Student: A proline sits in a loop between a helix and a strand of this target, a DUF3024 domain-containing protein from Chloroflexota. An 86-residue helical minibinder is modelled against it.

Target: MNPTEYLIVIKTTIVANPIIASHQITRQRSSDYDAYIRVIASFIDNSRLEIMEYARITVEDDMELTRYSYHWMDSDNNLLIRWDNAEHYPDLPNFPYHLHDGDEKNVVPGEPMNISRVLDLIAERLEK

Starting binder: EEDEEDAEDLRAIIRIVIRELARLFKAAAKRGDEDDEDEDSLDEILEAIQEFLQPIWREIREKGIGRRPEEVIRHLRRKILRLRAR

Structure prediction before any mutation:
């Protein structure tokens, strides 16, 4: 898979998700070696997810998601959850994977994420 | 009552739709020349497909899985072909 095809997969994942009502690509770029995309997705409950992904091609000609941020917020822009892997919390278990739960200052250990996993977690919460 | 089997069926349909859309757009990107307009038109087609899918998703949520995945994909292919012909 190359960087352009990676962006297509991200875009189709967003488009085919039944809890996303609309989306806006705010930035995208690809080269022979990497891809970057930023999208705002609006959900059917009027919450929103700001998606940022940076991925690089590996020596095996696969794509590796190396940096991400998934910032989920309510209709008033209050943080619900942000999953990211920014290297700001080296003492946290499972570094660099973490999330901000309800408050920017409430940082807890996380797991590696991707757009499909984040969207599944959000869908589960909206099914209530 | 909650229907866990229906939720799993919906996720399976979503995965098939994602795979088929990505396959069609990857093929179009390889076949298309490198006109900059083609990238913008692919993004616009994706937005139109998202709008097209909304009533389908709503029907599935309200009435359960009434459509087979191949029917959804057949409708999507027809919509994509119409949008690209413009």
């Amino acid at each position: 898979m190359n960087p352009t095809e990676y962006l297509i997969v991200i875009k189709t994942t967003i488009v085919a998700n039944p809890i996303i009502a609309s989306h806006q690509i705010t930035r995208q770029r690809s080269s022979d070696y990497d891809a970057y995309i930023r999208v705002i997705a609006s959900f059917i409950d009027n919450s929103r997810l700001e998606i940022m992904e940076y991925a690089r091609i590996t020596v095996e000609d696969d794509m590796e998601l190396t940096r991400y941020s998934y910032h989920w917020m309510d209709s008033d822009n209050n943080l619900l959850i942000r999953w990211d892997n920014a290297e700001h919390y080296p003492d946290l278990p499972n570094f660099p994977y973490h999330l901000h739960d309800g408050d920017e200052k409430n940082v807890v250990p996380g797991e590696p994420m991707n757009i499909s996993r984040v969207l599944d977690l959000i869908a589960e919460r909206l099914e209530k | 009552e909650e229907d866990e089997e229906d939720a799993e069926d919906l996720r399976a349909i979503i995965r098939i739709v994602i795979r088929e859309l990505a396959r069609l757009f990857k093929a179009a990107a390889k076949r298309g020349d490198e006109d900059d307009e083609d990238e913008d038109s692919l993004d616009e087609i994706l937005e139109a497909i998202q709008e097209f899918l909304q009533p389908i998703w709503r029907e599935i949520r309200e009435k359960g899985i009434g459509r087979r995945p191949e029917e959804v994909i057949r409708h999507l292919r027809r919509k994509i072909l119409r949008l690209r012909a413009r």

Tutor: That proline is P18. The site also includes the target's helix from E5 to A16 and its strand around H23, all faced by binder helices 1 and 2. Every structure and outcome here is a computed prediction, and none is an experimental measurement. Each candidate is compared with the baseline, the best design so far.

Student: Take I18→M, S41→H and I65→L. Binder I18 rests on target T13 and A16, while the others have no steady target contact.

Tutor: The candidate ties with the baseline in silico. M18 keeps the same partners, so methionine seems an adequate nonpolar replacement. Elsewhere, binder K26, K30 and W57 lose contacts with target I8, E5 and A16, respectively.

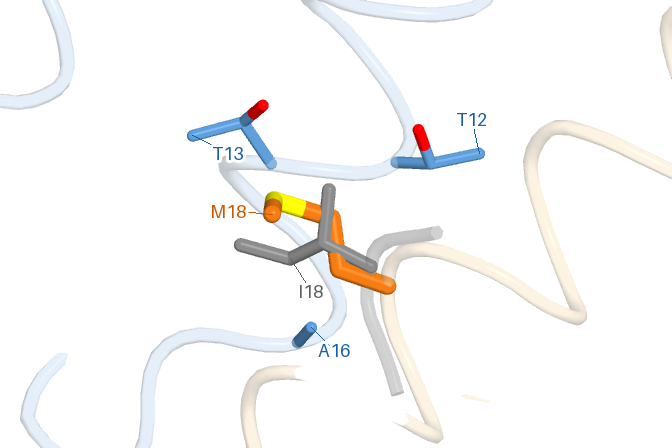
I18→M beside target T12, T13 and A16, with the old side chain gray, the new one orange and target residues blue. Only one of the repeated predictions is pictured each time, with dashes for its possible hydrogen bonds; the text follows the consensus of the predictions, so the two can differ.

Student: What about A7→K, K30→R and R58→E? Only binder K30 engages the target, through a salt bridge to E5.

Tutor: The result is about level. R30 preserves the charge and the bridge, and K7 adds a bridge to target E127 without evident benefit.

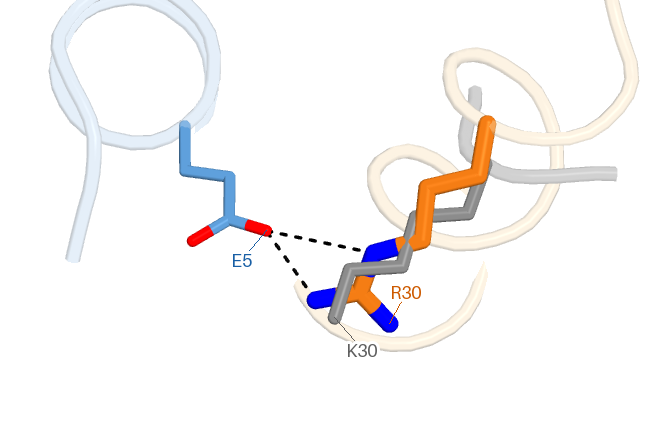
K30→R with target E5.

Student: And I18→M, over target T13 and A16, with F25→L, where the phenylalanine grazes target I8 and T12?

Tutor: Little changes overall. M18 keeps its partners, L25 settles against target I8, and binder L21 and D43 gain contacts with target V15 and I25. The K30 bridge disappears, so gains and losses may cancel.

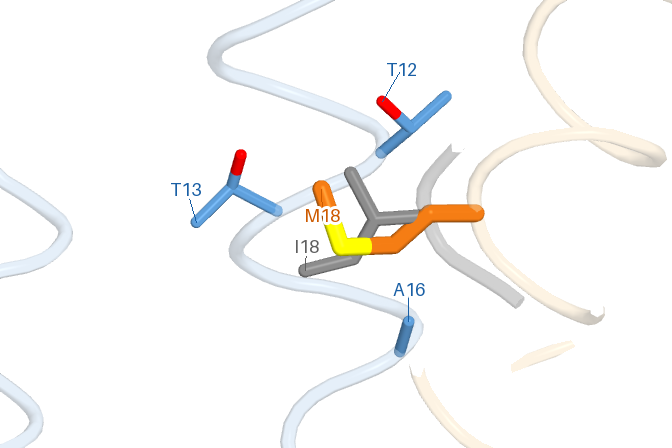
I18→M near target T12, T13 and A16.

Student: Consider I18→A, K26→D and R61→H. Binder I18 covers target T13 and A16, K26 lies against E5 and I8, and R61 touches I44 and hydrogen-bonds to the P18 backbone.

Tutor: This underperforms badly in silico, with no reliable binding arrangement predicted. Alanine removes nonpolar bulk, aspartate may repel target E5, and histidine has less reach than arginine. Any of these could contribute.

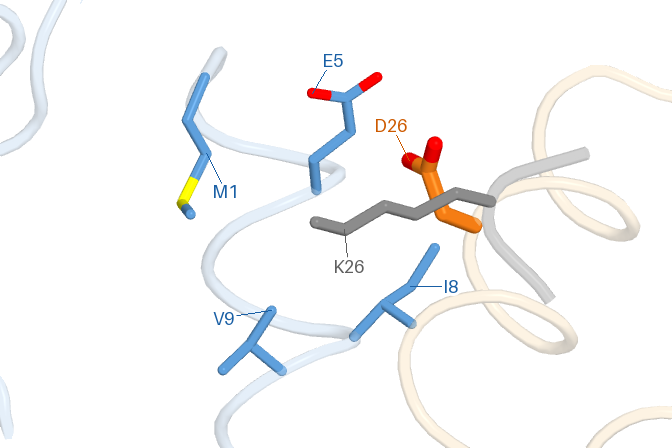
K26→D, laid onto the earlier design's pose, with target E5, I8 and V9.

Student: How about K26→I with H75→R? The lysine meets target E5 and I8, and the helix 3 histidine has no lasting target contact.

Tutor: The pair outperforms the baseline in silico and is carried forward. I26 meets the same residues, and a branched hydrocarbon plausibly suits target I8 better than a charged side chain does. R75 stays off the interface, but its share cannot be separated out.

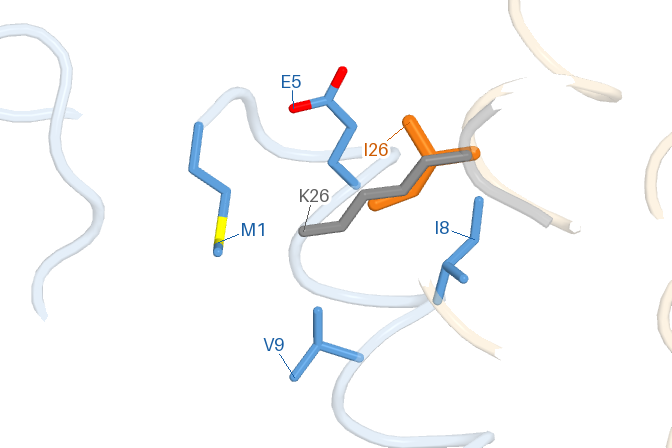
K26→I facing target E5, I8 and V9.

Student: Suppose I18→M, at target T13 and A16, accompanies Q50→F. Binder Q50 touches target V15 and S22 and hydrogen-bonds to H23, including its backbone.

Tutor: That underperforms in silico. M18 keeps its contacts, and F50 spreads across target V15 and I20 through H23, but the hydrogen bonds vanish and binder Q54 leaves target A21. Since methionine is tolerated in earlier candidates, I suspect the ring, which cannot replace an amide's polar bonds.

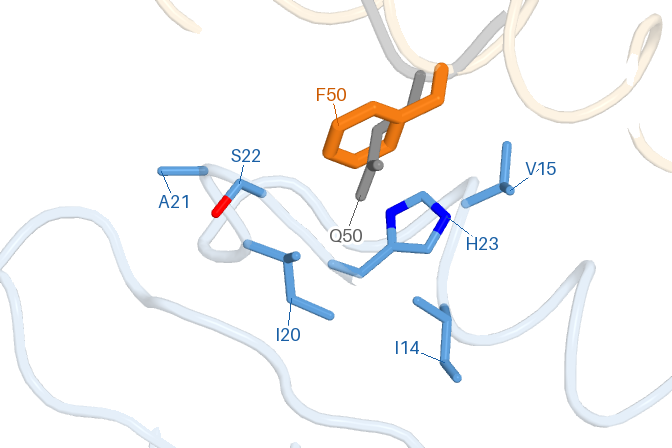
Q50→F with target V15, I20, A21, S22 and H23.

Student: What of A29→S and E47→Q? These binder residues only brush target I8 and H23, respectively.

Tutor: They make no clear difference. S29 remains marginal, while Q47 packs against target H23 and hydrogen-bonds to it, backbone included. Binder D43 loses its packing on target K11, which might offset that gain.

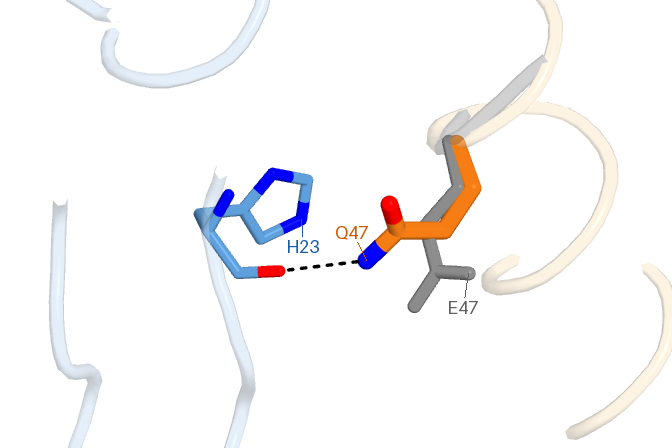
E47→Q beside target H23.

Student: Then A7→K, E34→D and Q50→V? Of these, only Q50 holds the target, at V15, S22 and H23.

Tutor: In silico it underperforms by a wide margin, and the complex has no dependable pose. Valine is the likeliest cause, being short, unable to hydrogen-bond through its side chain and less favorable in helices.

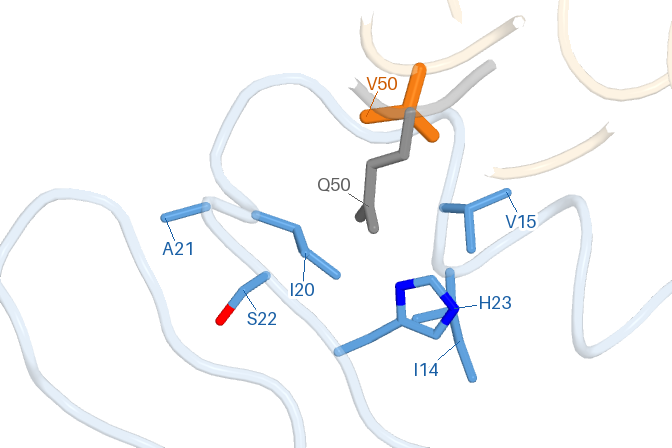
Q50→V near target V15, S22 and H23.

Student: Take I14→V and Q54→F. Binder I14 sits on target P18, and Q54 touches target A21 and bonds to the I20 backbone.

Tutor: The candidate matches the baseline. V14 still reaches P18, and F54 lies against target I20, A21 and I44, apparently trading a hydrogen bond for nonpolar packing. Target A16 loses binder V17 but gains L53 and a backbone bond from W57.

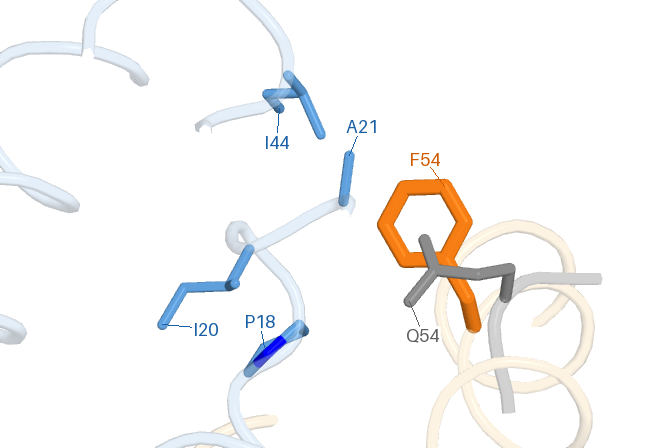
Q54→F among target P18, I20, A21 and I44.

Student: What if Q54→R, at target I20 and A21, comes with A27→R, which has no steady partner?

Tutor: Together they underperform in silico. R27 stays clear of the target, while R54 bonds to the target's A21 backbone and gives up the glutamine's contacts. A long, charged side chain may fit this largely nonpolar patch poorly.

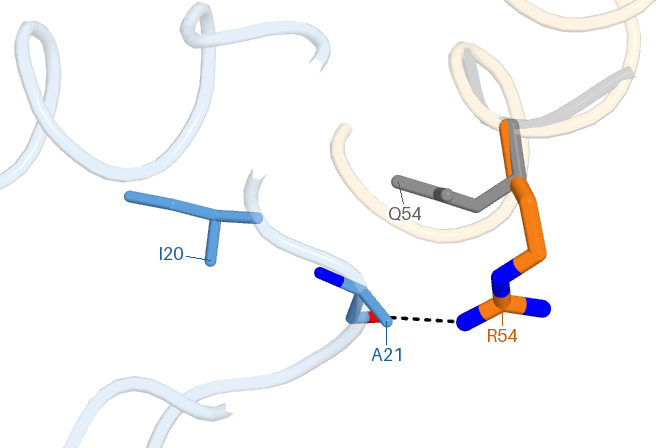
Q54→R beside target I20 and A21.

Student: And Q50→D with Q54→R, changing the glutamines that span target V15 and I20 through H23?

Tutor: The candidate underperforms severely in silico. D50 retains only target V15, R54 scarcely reaches A21, and binder D43 stops packing on K11. Aspartate is probably too short to bond with H23, leaving the target's strand almost unheld.

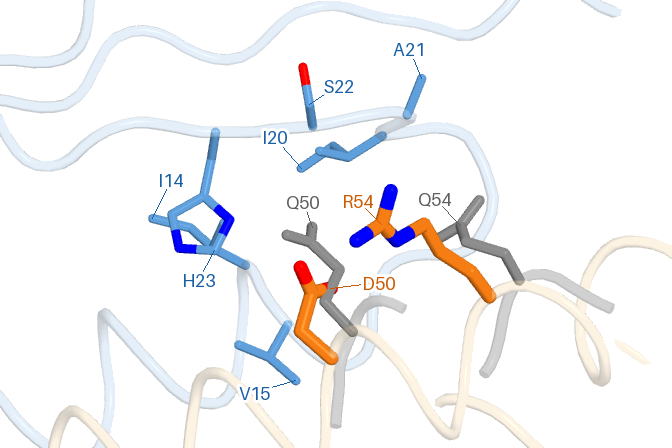
Q50→D and Q54→R with target V15, I20, A21, S22 and H23.

Student: Consider I18→T, over target T13 and A16, and L46→D, where the leucine rests on target K11 and V15.

Tutor: This pair heavily underperforms in silico, and its placement is uncertain. Both substitutions make nonpolar contacts smaller and more polar. Burying aspartate against target V15 would probably be costly, even with K11 nearby.

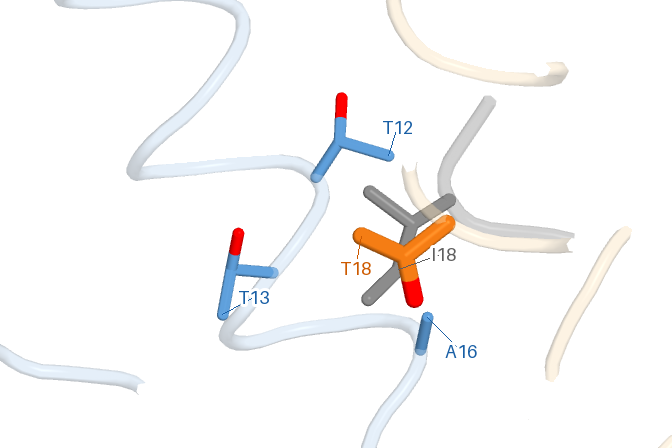
I18→T near target T12, T13 and A16.

Student: How do I14→D and L46→F fare? Binder I14 covers target P18, and L46 meets target K11 and V15.

Tutor: They underperform sharply in silico. D14 abandons P18 and only skims target A16. F46 keeps the leucine's partners and adds target T12, while binder D43 loses its K11 packing. Charge beside the nonpolar proline ring is a plausible problem, though the phenylalanine could also crowd its neighbors.

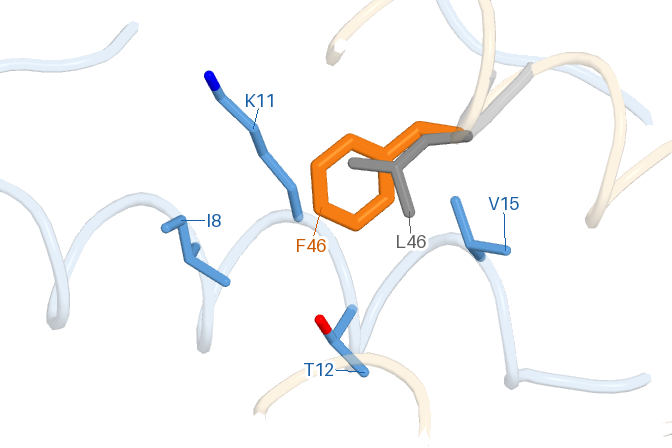
L46→F against target I8, K11, T12 and V15.

Student: What about I13→L, I18→M and D38→A? Only binder I18 has steady target partners, T13 and A16.

Tutor: This combination outperforms in silico and becomes the baseline, keeping I26 and R75. M18 holds the same partners, L13 and A38 remain off the interface, and binder L21 gains target V15. The contacts do not fully explain the improvement, since that gain also appears in an earlier tie. Alanine might steady helix 2, but no substitution earns the credit alone.

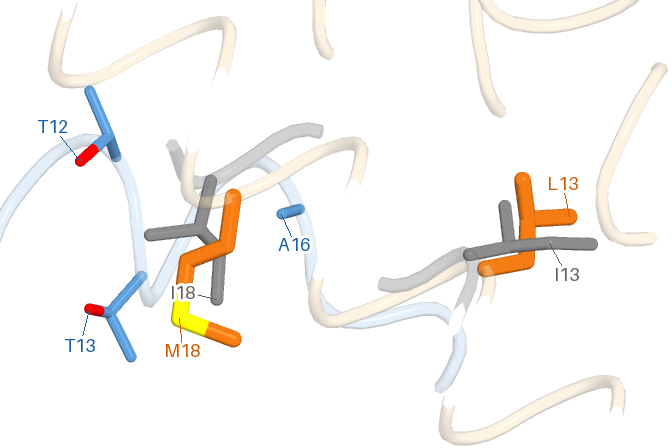
I18→M and I13→L, with target T12, T13 and A16.

Student: Suppose we take V17→T and Q54→K. Binder V17 touches target A16, and Q54 holds target I20 and A21.

Tutor: In silico, that underperforms the baseline. T17 loses A16, and binder L21 loses target V15. K54 touches target A21 and bonds to its backbone, but releases I20. This echoes the arginine result, though the more polar threonine may also cost something.

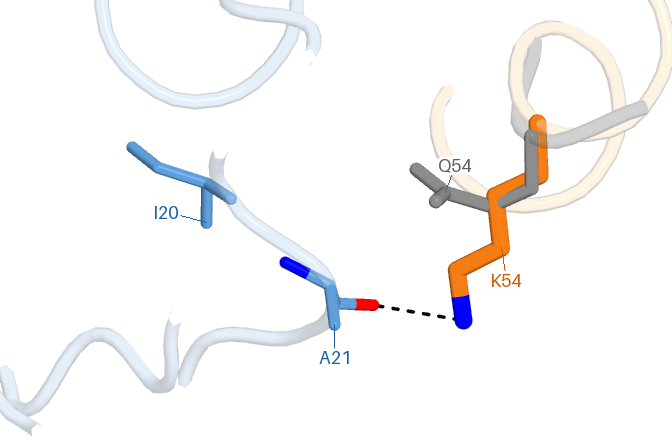
Q54→K beside target I20 and A21.

Student: And D43→H, L46→Q and Q50→V? Binder D43 forms a salt bridge with target K11 and a hydrogen bond with Q28. L46 touches K11 and V15, and Q50 meets V15, S22 and H23.

Tutor: The candidate underperforms drastically in silico, without a trustworthy pose. Helix 2 gives up a negative charge, a nonpolar side chain and the amide facing H23 all at once, so the blame cannot be divided.

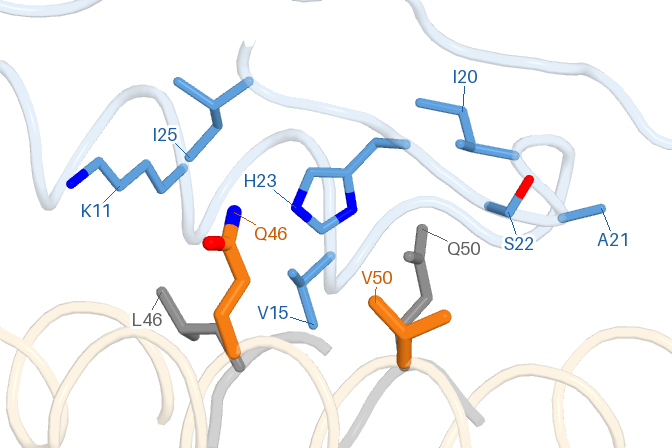
Q50→V and L46→Q, laid onto the earlier design's pose, with target K11, V15, S22 and H23.

Student: What happens with R11→L and W57→Y? Binder R11 grazes target D120, and W57 lies against target P18.

Tutor: They underperform in silico despite new contacts. L11 reaches P18, while Y57 touches target N17 and P18 and bonds to the V15 and A16 backbone. Binder M18 shifts from target T13 toward T12 and V15, and L42 gains I8. However, binder I14 and V17 lose their partners, suggesting that helix 1 sits less favorably.

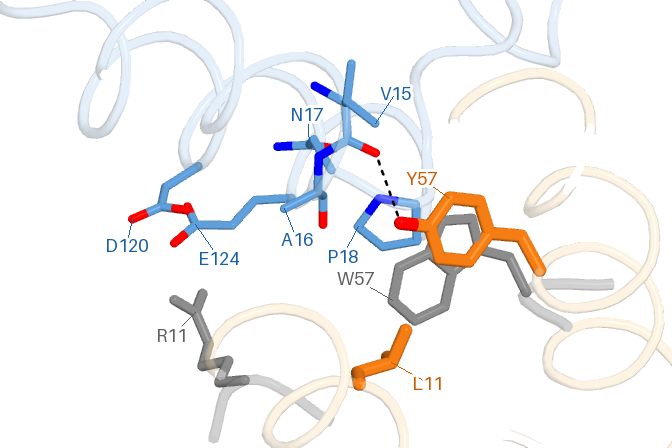
W57→Y and R11→L with target V15, A16, N17, P18 and D120.

Student: Take D43→E, at target K11 and Q28, with Q50→K, at target V15, S22 and H23.

Tutor: Here the candidate underperforms greatly in silico. E43 keeps the K11 bridge but loses Q28. K50 still bonds to H23 but leaves V15 and S22, and binder L21 and Q54 lose their packing on target V15 and A21. A bond to H23 seems insufficient without the surrounding fit.

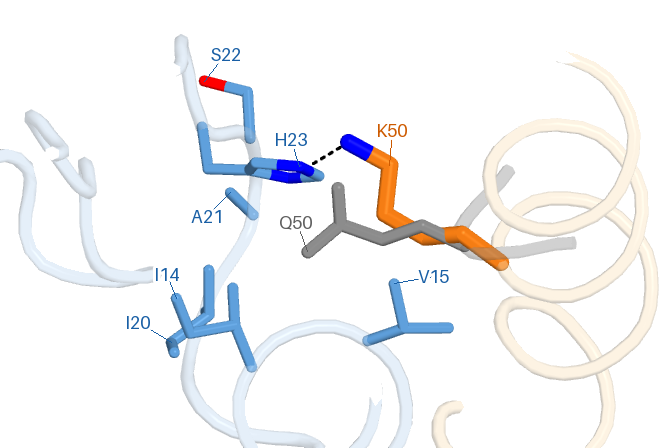
Q50→K near target V15, S22 and H23.

Student: How about L21→D and R61→M? Binder L21 rests on target T12 and V15, while R61 touches I44 and bonds to the P18 backbone.

Tutor: These underperform steeply in silico, and no convincing pose emerges. Aspartate would put charge against a largely nonpolar surface, and methionine cannot donate arginine's hydrogen bond. Either could matter.

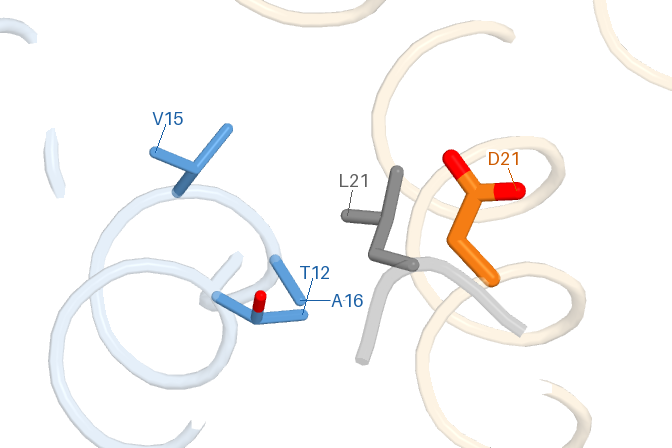
L21→D facing target T12, V15 and A16.

Student: Which design is best overall?

Tutor: The one carrying I13→L, I18→M, K26→I, D38→A and H75→R. It outperforms the start in silico, and its interface is predicted with confidence.

Final binder: EEDEEDAEDLRALIRIVMRELARLFIAAAKRGDEDDEAEDSLDEILEAIQEFLQPIWREIREKGIGRRPEEVIRRLRRKILRLRAR

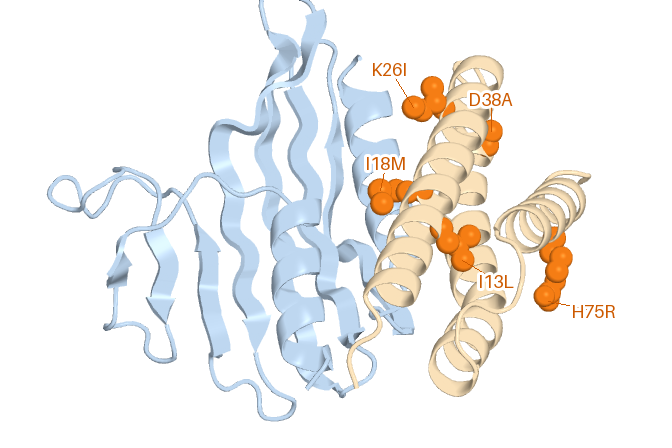
The whole final complex, with the target pale blue, the binder pale orange and side chains that differ from the start as orange spheres.

Student: So what does this target want from a binder?

Tutor: The predictions favor nonpolar cover along its helix and the P18 loop. That means isoleucine or valine at binder position 14, valine at 17, isoleucine or methionine at 18, leucine at 21 and 46, and isoleucine at 26, supported by A22, I49 and W57.

They also favor retaining the binder's polar anchors: D43 for target K11 and Q28, R61 for the P18 backbone, and especially Q50 for H23, since every candidate replacing that glutamine underperforms in silico. Position 54 accepts glutamine or phenylalanine, and position 30 lysine or arginine.

Because the substitutions come in groups, these preferences are inferences. They argue against aspartate in the nonpolar patch, smaller side chains at binder position 18, positive charge at 54, and adding contacts at the expense of the existing fit.